How does a small protein hold on to a surface that offers so little charge to pair with? The target is FlgN from Pseudoalteromonas, and the site is a stretch of helices dominated by leucine, isoleucine, valine and aromatic rings, with polar groups scattered around them. Such a surface asks a binder to keep water out through a close match of shapes. Our binder is a 69-residue protein of three helices. Every structure and binding effect here is an informed estimate from computer modelling, and none has been measured.

Target sequence: MDQQQQDLFCFRSEASRLLLLCNTQLTLSLSQSDQDILELSRVFQNLADICSKLENEKSTSSKLDELHQQIQHSVNNGVMAFQFYDRLTQQLSHIQQTMDQLSHLIQDNDNLADEDKWQGLRTQLKNSYSMESEHQIFHAIMDGKTKQQALELHRQLEQQQHDDDVELF

Starting binder, our first lead: MRRRRREERRIEFKELAEALKKPGGSPEELKKLIVEFVEFLFENFAPFMSDEQVEEYRKILAEIKKKSK

A model of the two together, with the target as the first chain:
């Protein structure tokens, strides 16, 4: 009796943890989007300047070669910004899917206490994540970390990767 | 079903980026490609921008389009 009651699944705790997961993933996504938008602003301004130089420059092939090199650099930066946008879009889509699935489970009295349904949701989310940051946040939150602890772990791992890259040179 | 809209945009962006990175091309061709490239970036990032940022980038894009004609 007591062992079976202690093993009873608590949907309120699970739903609370999944909401915390969504909130934490969203916070990171918004912070990363600010950085992406700043980089995009630089790309736009660089390409606008190049268009002005193309309008004013008329005579030298060496100047066109220089402008083309500037185009290549700005385009590469824009491609990198677009890759972050694509990952951000996937990240937001995963959050929306989590919130939709959570809403359906909460509204379904037959499945609300079914631990296998909630475990299935965890497994589906884990398998859908495409970024290391998503996995890091998921594992931290599922291990009982707070939002602040999960975000701090992400920052520490990001800084450690930077330090490791410097040491390899 | 056109589930390909995201894939079509990615293919068009990749082809446009490669065209811009190739050596050569007239100033007029380069300006046209730059407009298309910036339009793709703006259209995909606009949902994540503030209203003030969207207005600023629209002004920049309008200037680029005016100079490319």
């Amino acid at each position: 009796m007591d062992q079976q009651q202690q093993d009873l699944f608590c949907f309120r705790s699970e739903a609370s943890r999944l909401l915390l997961l969504c909130n934490t993933q969203l916070t990171l996504s918004l912070s990363q989007s600010d950085q992406d938008i700043l980089e995009l602003s630089r790309v736009f301004q660089n390409l606008a300047d190049i268009c002005s130089k193309l309008e004013n420059e008329k005579s030298t092939s060496s100047k066109l070669d220089e402008l083309h090199q500037q185009i290549q650099h700005s385009v590469n930066n824009g491609v990198m910004a677009f890759q972050f946008y694509d990952r951000l879009t996937q990240q937001l889509s995963h959050i929306q899917q989590t919130m939709d699935q959570l809403s359906h489970l909460i509204q379904d009295n037959d499945n609300l206490a079914d631990e296998d349904k909630w475990q299935g949701l965890r497994t589906q989310l884990k398998n859908s994540y495409s970024m290391e940051s998503e996995h890091q946040i998921f594992h931290a939150i599922m291990d009982g970390k707070t939002k602040q602890q999960a975000l701090e772990l992400h920052r520490q791992l990001e800084q450690q990767q930077h330090d490791d890259d410097v040491e390899l040179f | 079903m056109r589930r390909r809209r995201r894939e079509e945009r990615r293919i068009e962006f990749k082809e446009l980026a490669e065209a811009l990175k190739k050596p050569g091309g007239s100033p007029e061709e380069l300006k046209k490609l730059i407009v298309e490239f910036v339009e793709f970036l703006f259209e995909n990032f606009a949902p994540f921008m503030s209203d003030e940022q969207v207005e600023e980038y629209r002004k920049i894009l309008a200037e680029i389009k005016k100079k490319s004609k």

## Positions 13, 23, 34 and 48

What happens if the binder takes F13E, P23G, I34A and F48I together? F13 rests on target V79 and F82, P23 on target H68, I34 on target L47, C51 and I71, and F48 on target Y85 and L88.

Predicted binding is far weaker, and no reliable pose emerges. Losing so much nonpolar surface is a plausible cause, but we cannot single out one replacement. The lead stays.

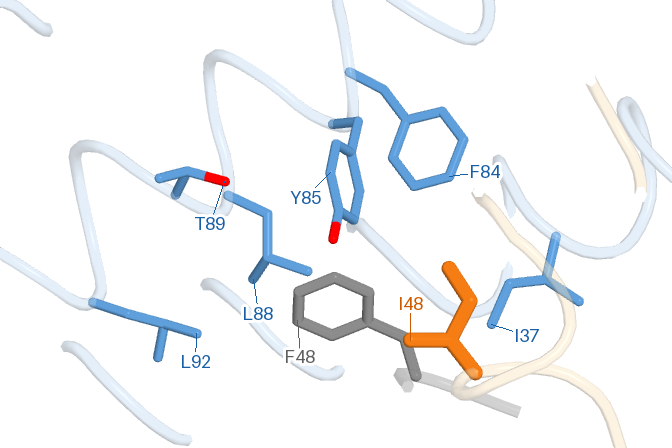
F48I near target I37, F84, Y85 and L88, with the old side chain gray, the new one orange and target residues blue. Here and below, any dashes link polar atoms that lie close in one sampled model; some don't hold up in repeat predictions, and the text doesn't count them.

## Glutamate at 34

Binder I34, on the second helix, lies against target L47, C51 and I71. What does I34E do alone?

It is expected to reduce affinity sharply, leaving the binder's placement uncertain. A carboxylate here would probably give up its water without finding a compensating partner, so we keep isoleucine.

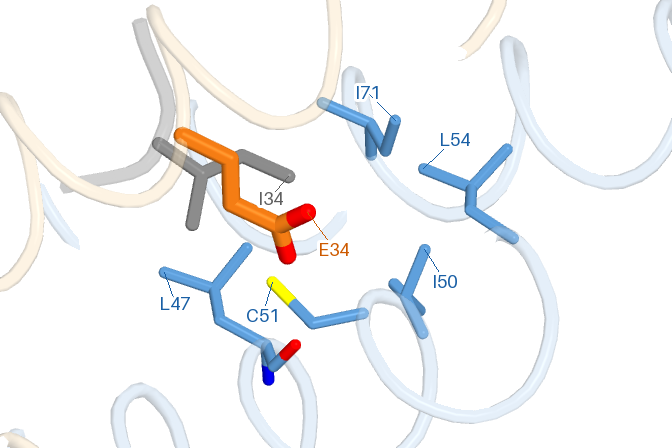
I34E beside target L47, C51, L54 and I71.

## Leucine at 37

One turn along, binder F37 meets target L47, V75 and G78. How does F37L fare?

Predicted affinity decreases greatly, with no dependable model of the complex. Leucine is still hydrophobic, so shape probably matters: glycine has no side chain, and the space over target G78 may need a broad, flat ring. F37 remains.

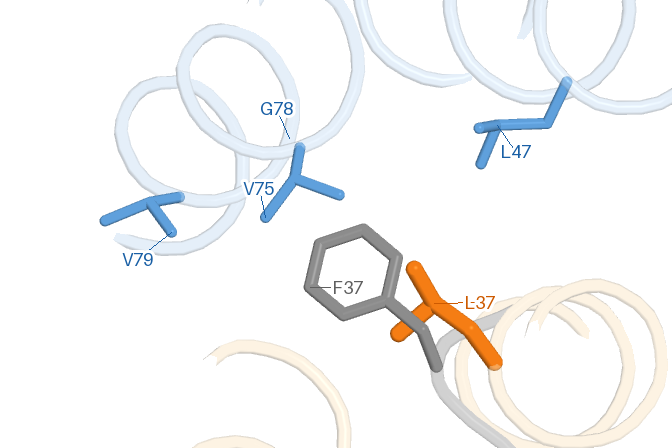
F37L among target L47, V75, G78 and V79.

## Phenylalanine at 31

Binder K31 lays its chain along target C51 and L54 and forms a salt bridge with target E55. What follows from K31F?

Predicted binding is weaker, so the lead is unchanged. The ring touches all three residues, and binder R6 picks up target T89, but the salt bridge is gone. Lysine probably suits this border because it offers both a hydrocarbon stem and a charged tip.

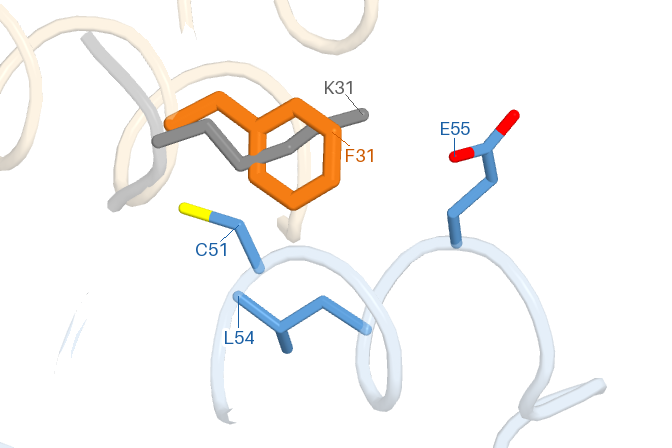
K31F next to target C51, L54 and E55.

## Positions 17 and 37

Binder A17, on the first helix, only grazes target V75 and V79, while F37 covers target L47, V75 and G78. What if A17V accompanies F37L?

The pair is predicted to weaken binding severely, and the model finds no convincing pose. F37L did that alone, so we learn only that valine does not rescue it. Neither is kept.

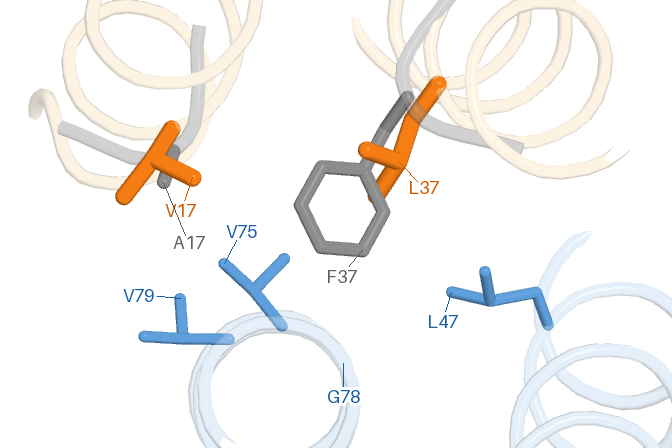
F37L and A17V with target L47, V75, G78 and V79.

## Positions 10 and 67

Binder R10 makes a salt bridge with target D86, and K67, on the third helix, touches and hydrogen-bonds to target S52. What should we expect from R10E with K67M?

Predicted binding is improved, and this mutant becomes the current lead. M67 lies against target C51 and S52, while E10 puts a negative charge near target D86, which ought to be unfavorable. Methionine's nonpolar contact may outweigh that cost, but neither replacement is tested alone.

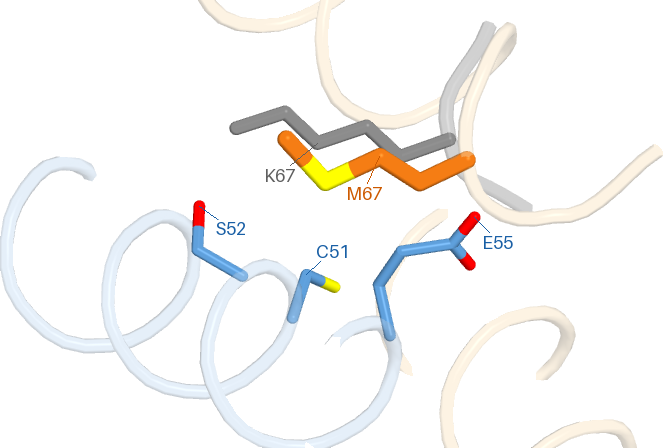
K67M alongside target C51, S52 and E55.

## Lysine at 13

Binder F13 sits on target V79 and F82. What is the effect of F13K?

Predicted affinity falls steeply, and the replacement is dropped. Lysine touches only target F82, and binder K21 loses target V75. A thin, charged chain probably cannot cover this greasy patch as a ring does.

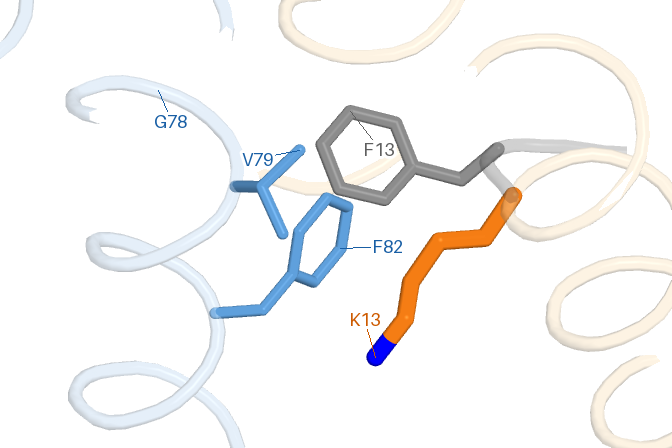
F13K near target G78, V79 and F82.

## Positions 21, 45, 48 and 57

In the current lead, K21 touches target Q72 and V75 and hydrogen-bonds to target Q72 and N76. F45 contacts target L40, A81, F82 and F84, F48 touches target L88, and Y57 meets target S41 and F44, hydrogen-bonding to the serine. What do K21A, F45Q, F48I and Y57I do together?

They are expected to enhance affinity, and all four enter the current lead. I48 reaches target I37, F84, Y85 and L88. Q45 touches target L40 and F82 and hydrogen-bonds to the backbone of target F82 and Y85. A21 makes backbone hydrogen bonds to target H68 and Q72, and I57 retains target F44.

Elsewhere, binder R6, E10 and L41 gain contacts while L20, I34 and I64 lose some. Smaller side chains may let the helices settle more snugly, although the credit cannot be divided. F48I also appeared in the first mutant, which shows how little a group's outcome says about one member.

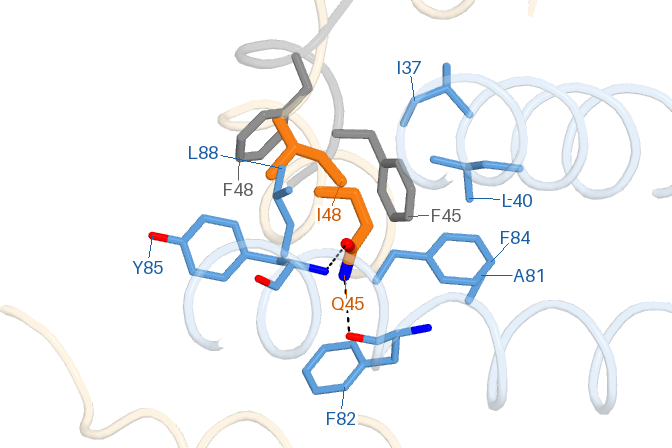
F45Q and F48I with target I37, L40, F82, F84, Y85 and L88.

## Positions 13 and 45

Binder F13 now spans target G78, V79 and F82, and Q45 touches target L40 and F82 while bonding to the target backbone. Where do F13A and Q45M take us?

Predicted binding is much reduced, and we keep neither. A13 touches only target F82, while M45 contacts target L40, F82 and F84 without the hydrogen bonds. Binder R6 and E10 also lose target F82. Removing the ring at 13 is a likely contributor, given F13K, but methionine may share the blame.

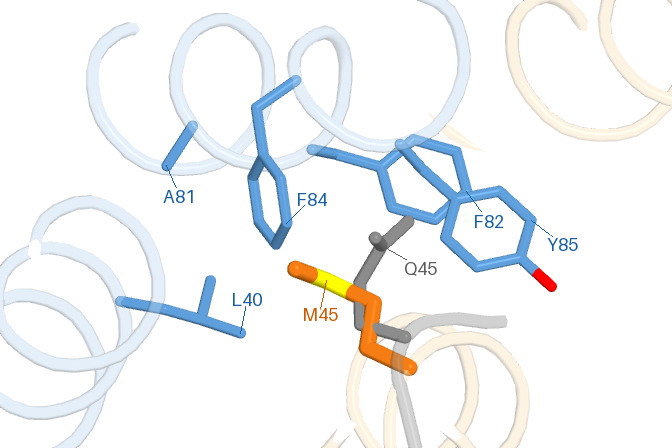
Q45M among target L40, A81, F82, F84 and Y85.

## Positions 23 and 30

Binder P23, in a loop, touches target H68, and L30 rests on target L54 and I71. How do P23L and L30I affect the complex?

Predicted binding is far weaker, with no settled pose, so the current lead stands. Proline may help shape the loop, and isoleucine branches closer to the backbone than leucine; either difference could disturb the fit.

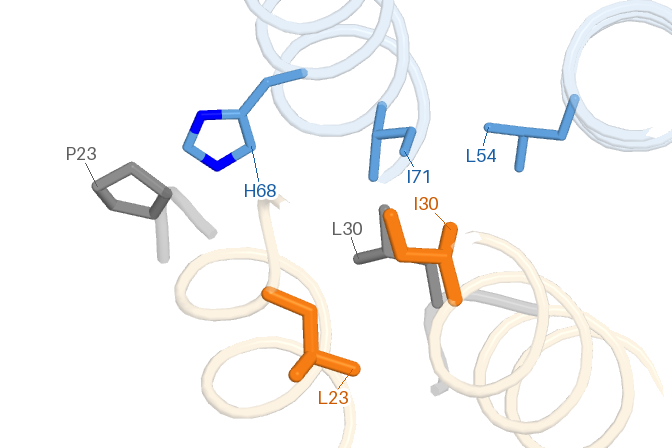
L30I and P23L near target L54, H68 and I71.

## Positions 37, 41, 45 and 48

Consider F37L, L41I, Q45R and I48S along the second helix. F37 covers target L47, V75 and G78, and L41 contacts target L40, F44, G78, A81 and F82. Q45 bonds to the backbone of target F82 and Y85, and I48 meets target I37, F84, Y85 and L88. What is the result?

Predicted affinity drops heavily, and no trustworthy complex forms in the model. F37L could account for this by itself, so the other three remain hard to judge. All are set aside.

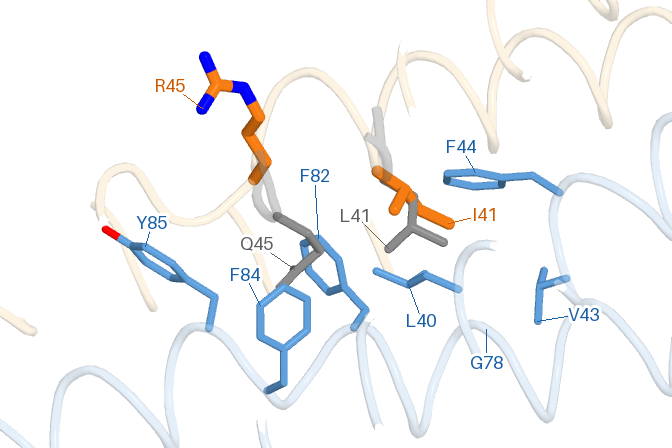
Q45R and L41I with target L40, F44, F82, F84 and Y85.

## Positions 5, 34, 42 and 69

Binder R5 and K69 have no lasting target contacts, whereas I34 touches target L47 and C51, and F42 touches target F44. What comes of R5E, I34V, F42L and K69S?

The set is predicted to weaken binding greatly, and the pose becomes unreliable. Shrinking two contacting side chains may leave gaps, though the changes in charge could matter too. The current lead is retained.

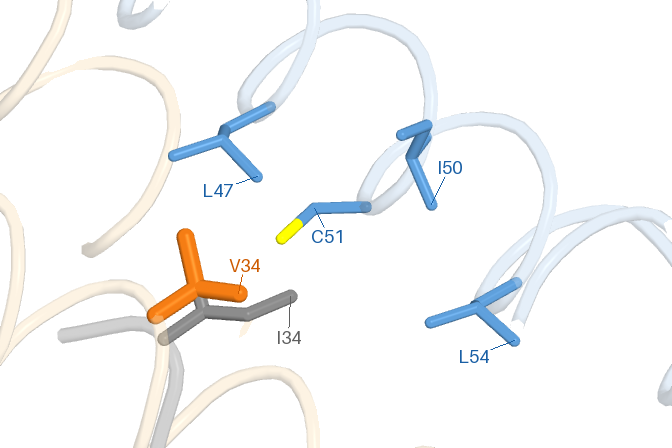
I34V beside target L47, I50, C51 and L54.

## Positions 17, 20, 23 and 42

Binder A17 brushes target V75 and V79, L20 lies on target I71 and V75, P23 sits near target H68, and F42 meets target F44. What about A17S, L20G, P23D and F42M?

Predicted binding is drastically reduced, with no clear placement, and none is adopted. L20G is one suspect among the four, since glycine removes a nonpolar contact and tends to destabilize helices.

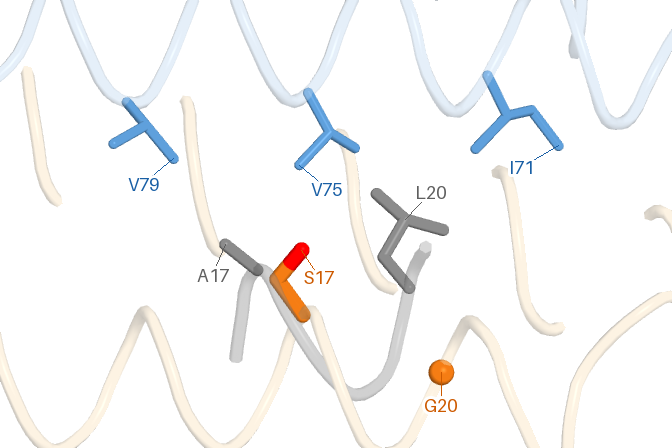
A17S and L20G, overlaid on the current lead's pose, near target I71, V75 and V79.

## Positions 20, 22, 37 and 41

Binder L20 contacts target I71 and V75, and K22 skims target H68. F37 and L41 together cover target L40, F44, L47, V75, G78, A81 and F82. How do L20F, K22R, F37Y and L41M perform?

They are expected to reduce affinity substantially and are not carried forward. F20 keeps leucine's partners and adds backbone hydrogen bonds, while R22 still only skims the target. Y37 hydrogen-bonds to the backbone of target V75 but loses target G78, and M41 retains only target F44 and F82. New hydrogen bonds apparently fail to repay looser central packing.

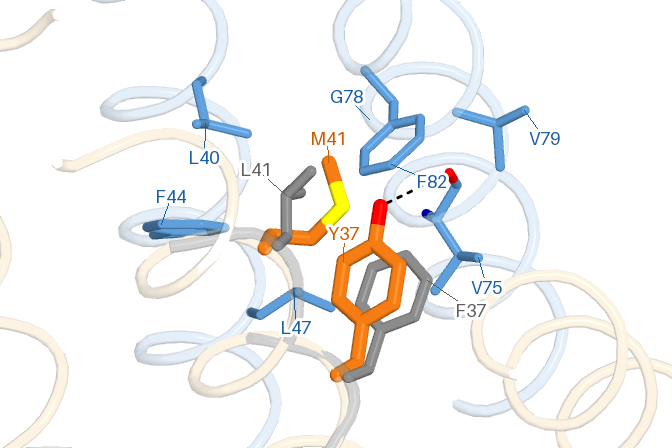
F37Y and L41M with target L40, F44, L47, V75, G78 and F82.

## Positions 10, 27, 38 and 41

Binder E10 touches target F82 and hydrogen-bonds to target Q83, and P27 touches target L54. V38 rests on target F44 and L47, and L41 sits between target L40, F44 and F82. What happens with E10H, P27A, V38W and L41Y?

Predicted affinity decreases enormously, and the model cannot place the binder with confidence. Two large rings may overcrowd the center, although neither is isolated. We stay with the current lead.

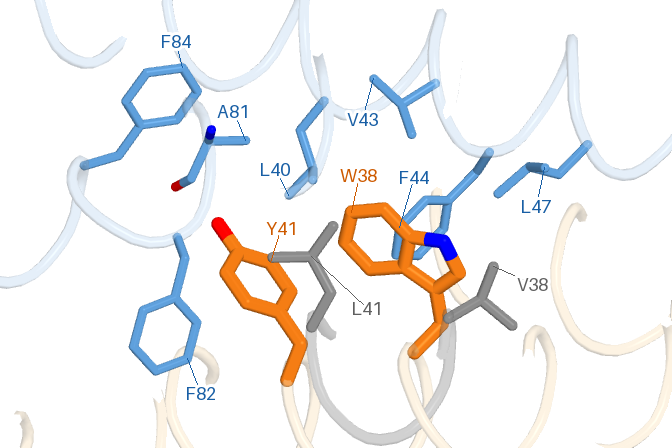
L41Y and V38W, overlaid on the current lead's pose, among target L40, F44, L47 and F82.

## Glycine at 37

What does F37G do to the binder position that faces target L47, V75 and G78?

Predicted binding is much weaker, without a credible pose. Glycine probably leaves a cavity and loosens the helix. Like the leucine result, this argues for keeping phenylalanine, and we do.

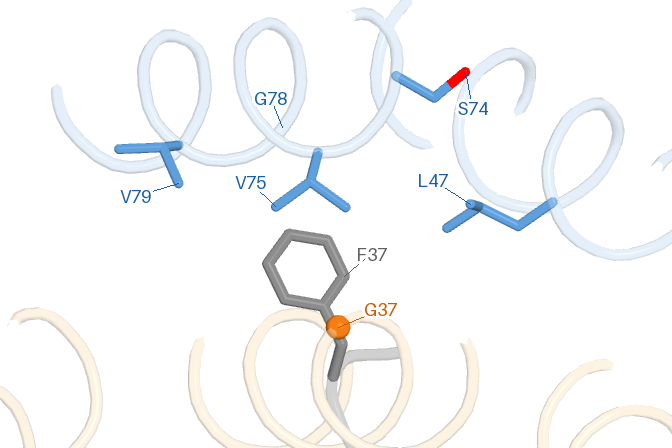
F37G opposite target L47, V75, G78 and V79.

## Positions 10, 31, 45 and 47

Binder E10 hydrogen-bonds to target Q83, K31 pairs with target E55, Q45 bonds to the backbone of target F82 and Y85, and P47 leans on target Y85. What do E10K, K31Q, Q45Y and P47M bring?

They are predicted to weaken binding by a wide margin, leaving the pose in doubt. Several polar interactions are put at risk together, and the cause cannot be pinned down. None is retained.

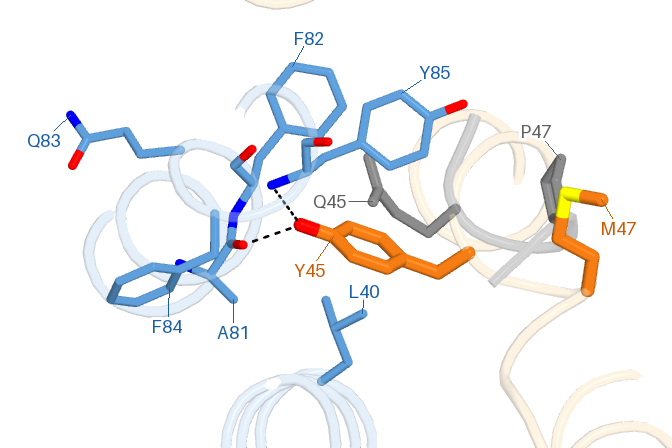
Q45Y and P47M near target L40, F82, F84 and Y85.

## Aspartate at 45

Binder Q45 touches target L40 and F82 and hydrogen-bonds to the backbone of target F82 and Y85. What does Q45D do alone?

Predicted affinity increases, making this mutant the current lead. D45 touches target L40 and F84 without those hydrogen bonds. Binder N44 now bonds to the backbone of target F82, and E10 loses its bond to target Q83. The shorter side chain may let its neighbor approach, but the contacts do not clearly explain the gain.

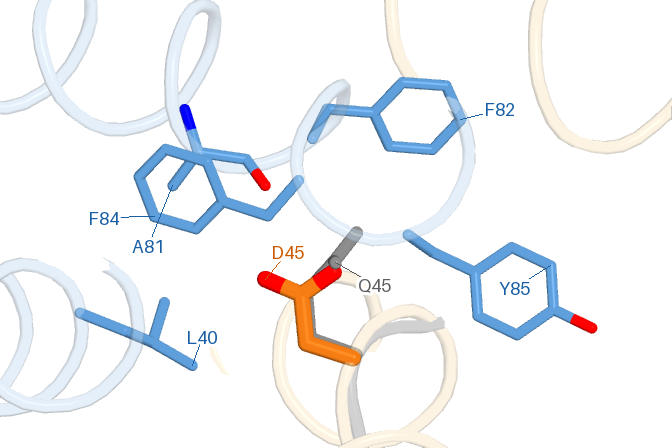
Q45D among target L40, A81, F82, F84 and Y85.

## What this target wants

The best design carries R10E, K21A, F45D, F48I, Y57I and K67M. Its interface is modelled with confidence, and its predicted binding is far stronger than that of the starting binder.

Final sequence: MRRRRREEREIEFKELAEALAKPGGSPEELKKLIVEFVEFLFENDAPIMSDEQVEEIRKILAEIKKMSK

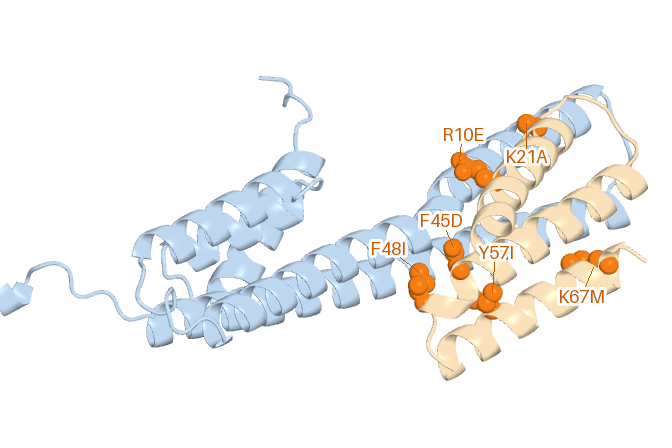
The final complex, with the target pale blue, the binder pale orange and side chains that differ from the start as orange spheres.

The predictions favor a closely fitted nonpolar core. Single replacements give the firmest evidence: phenylalanine at binder 37 over target L47, V75 and G78, phenylalanine at 13 on target V79 and F82, and isoleucine at 34 against target L47 and C51. Binder L20, L30, V38 and L41 extend that surface, though they were changed only in groups.

Around the core, the predictions favor lysine over phenylalanine at binder 31, near target E55, and aspartate over glutamine at 45. They also support, as parts of combinations, isoleucine at 48 reaching target I37, F84, Y85 and L88, isoleucine at 57 on target F44, and methionine at 67 by target C51 and S52. They disfavor charge at binder 13 or 34, a smaller side chain at 37 and, less certainly, large rings at 38 and 41.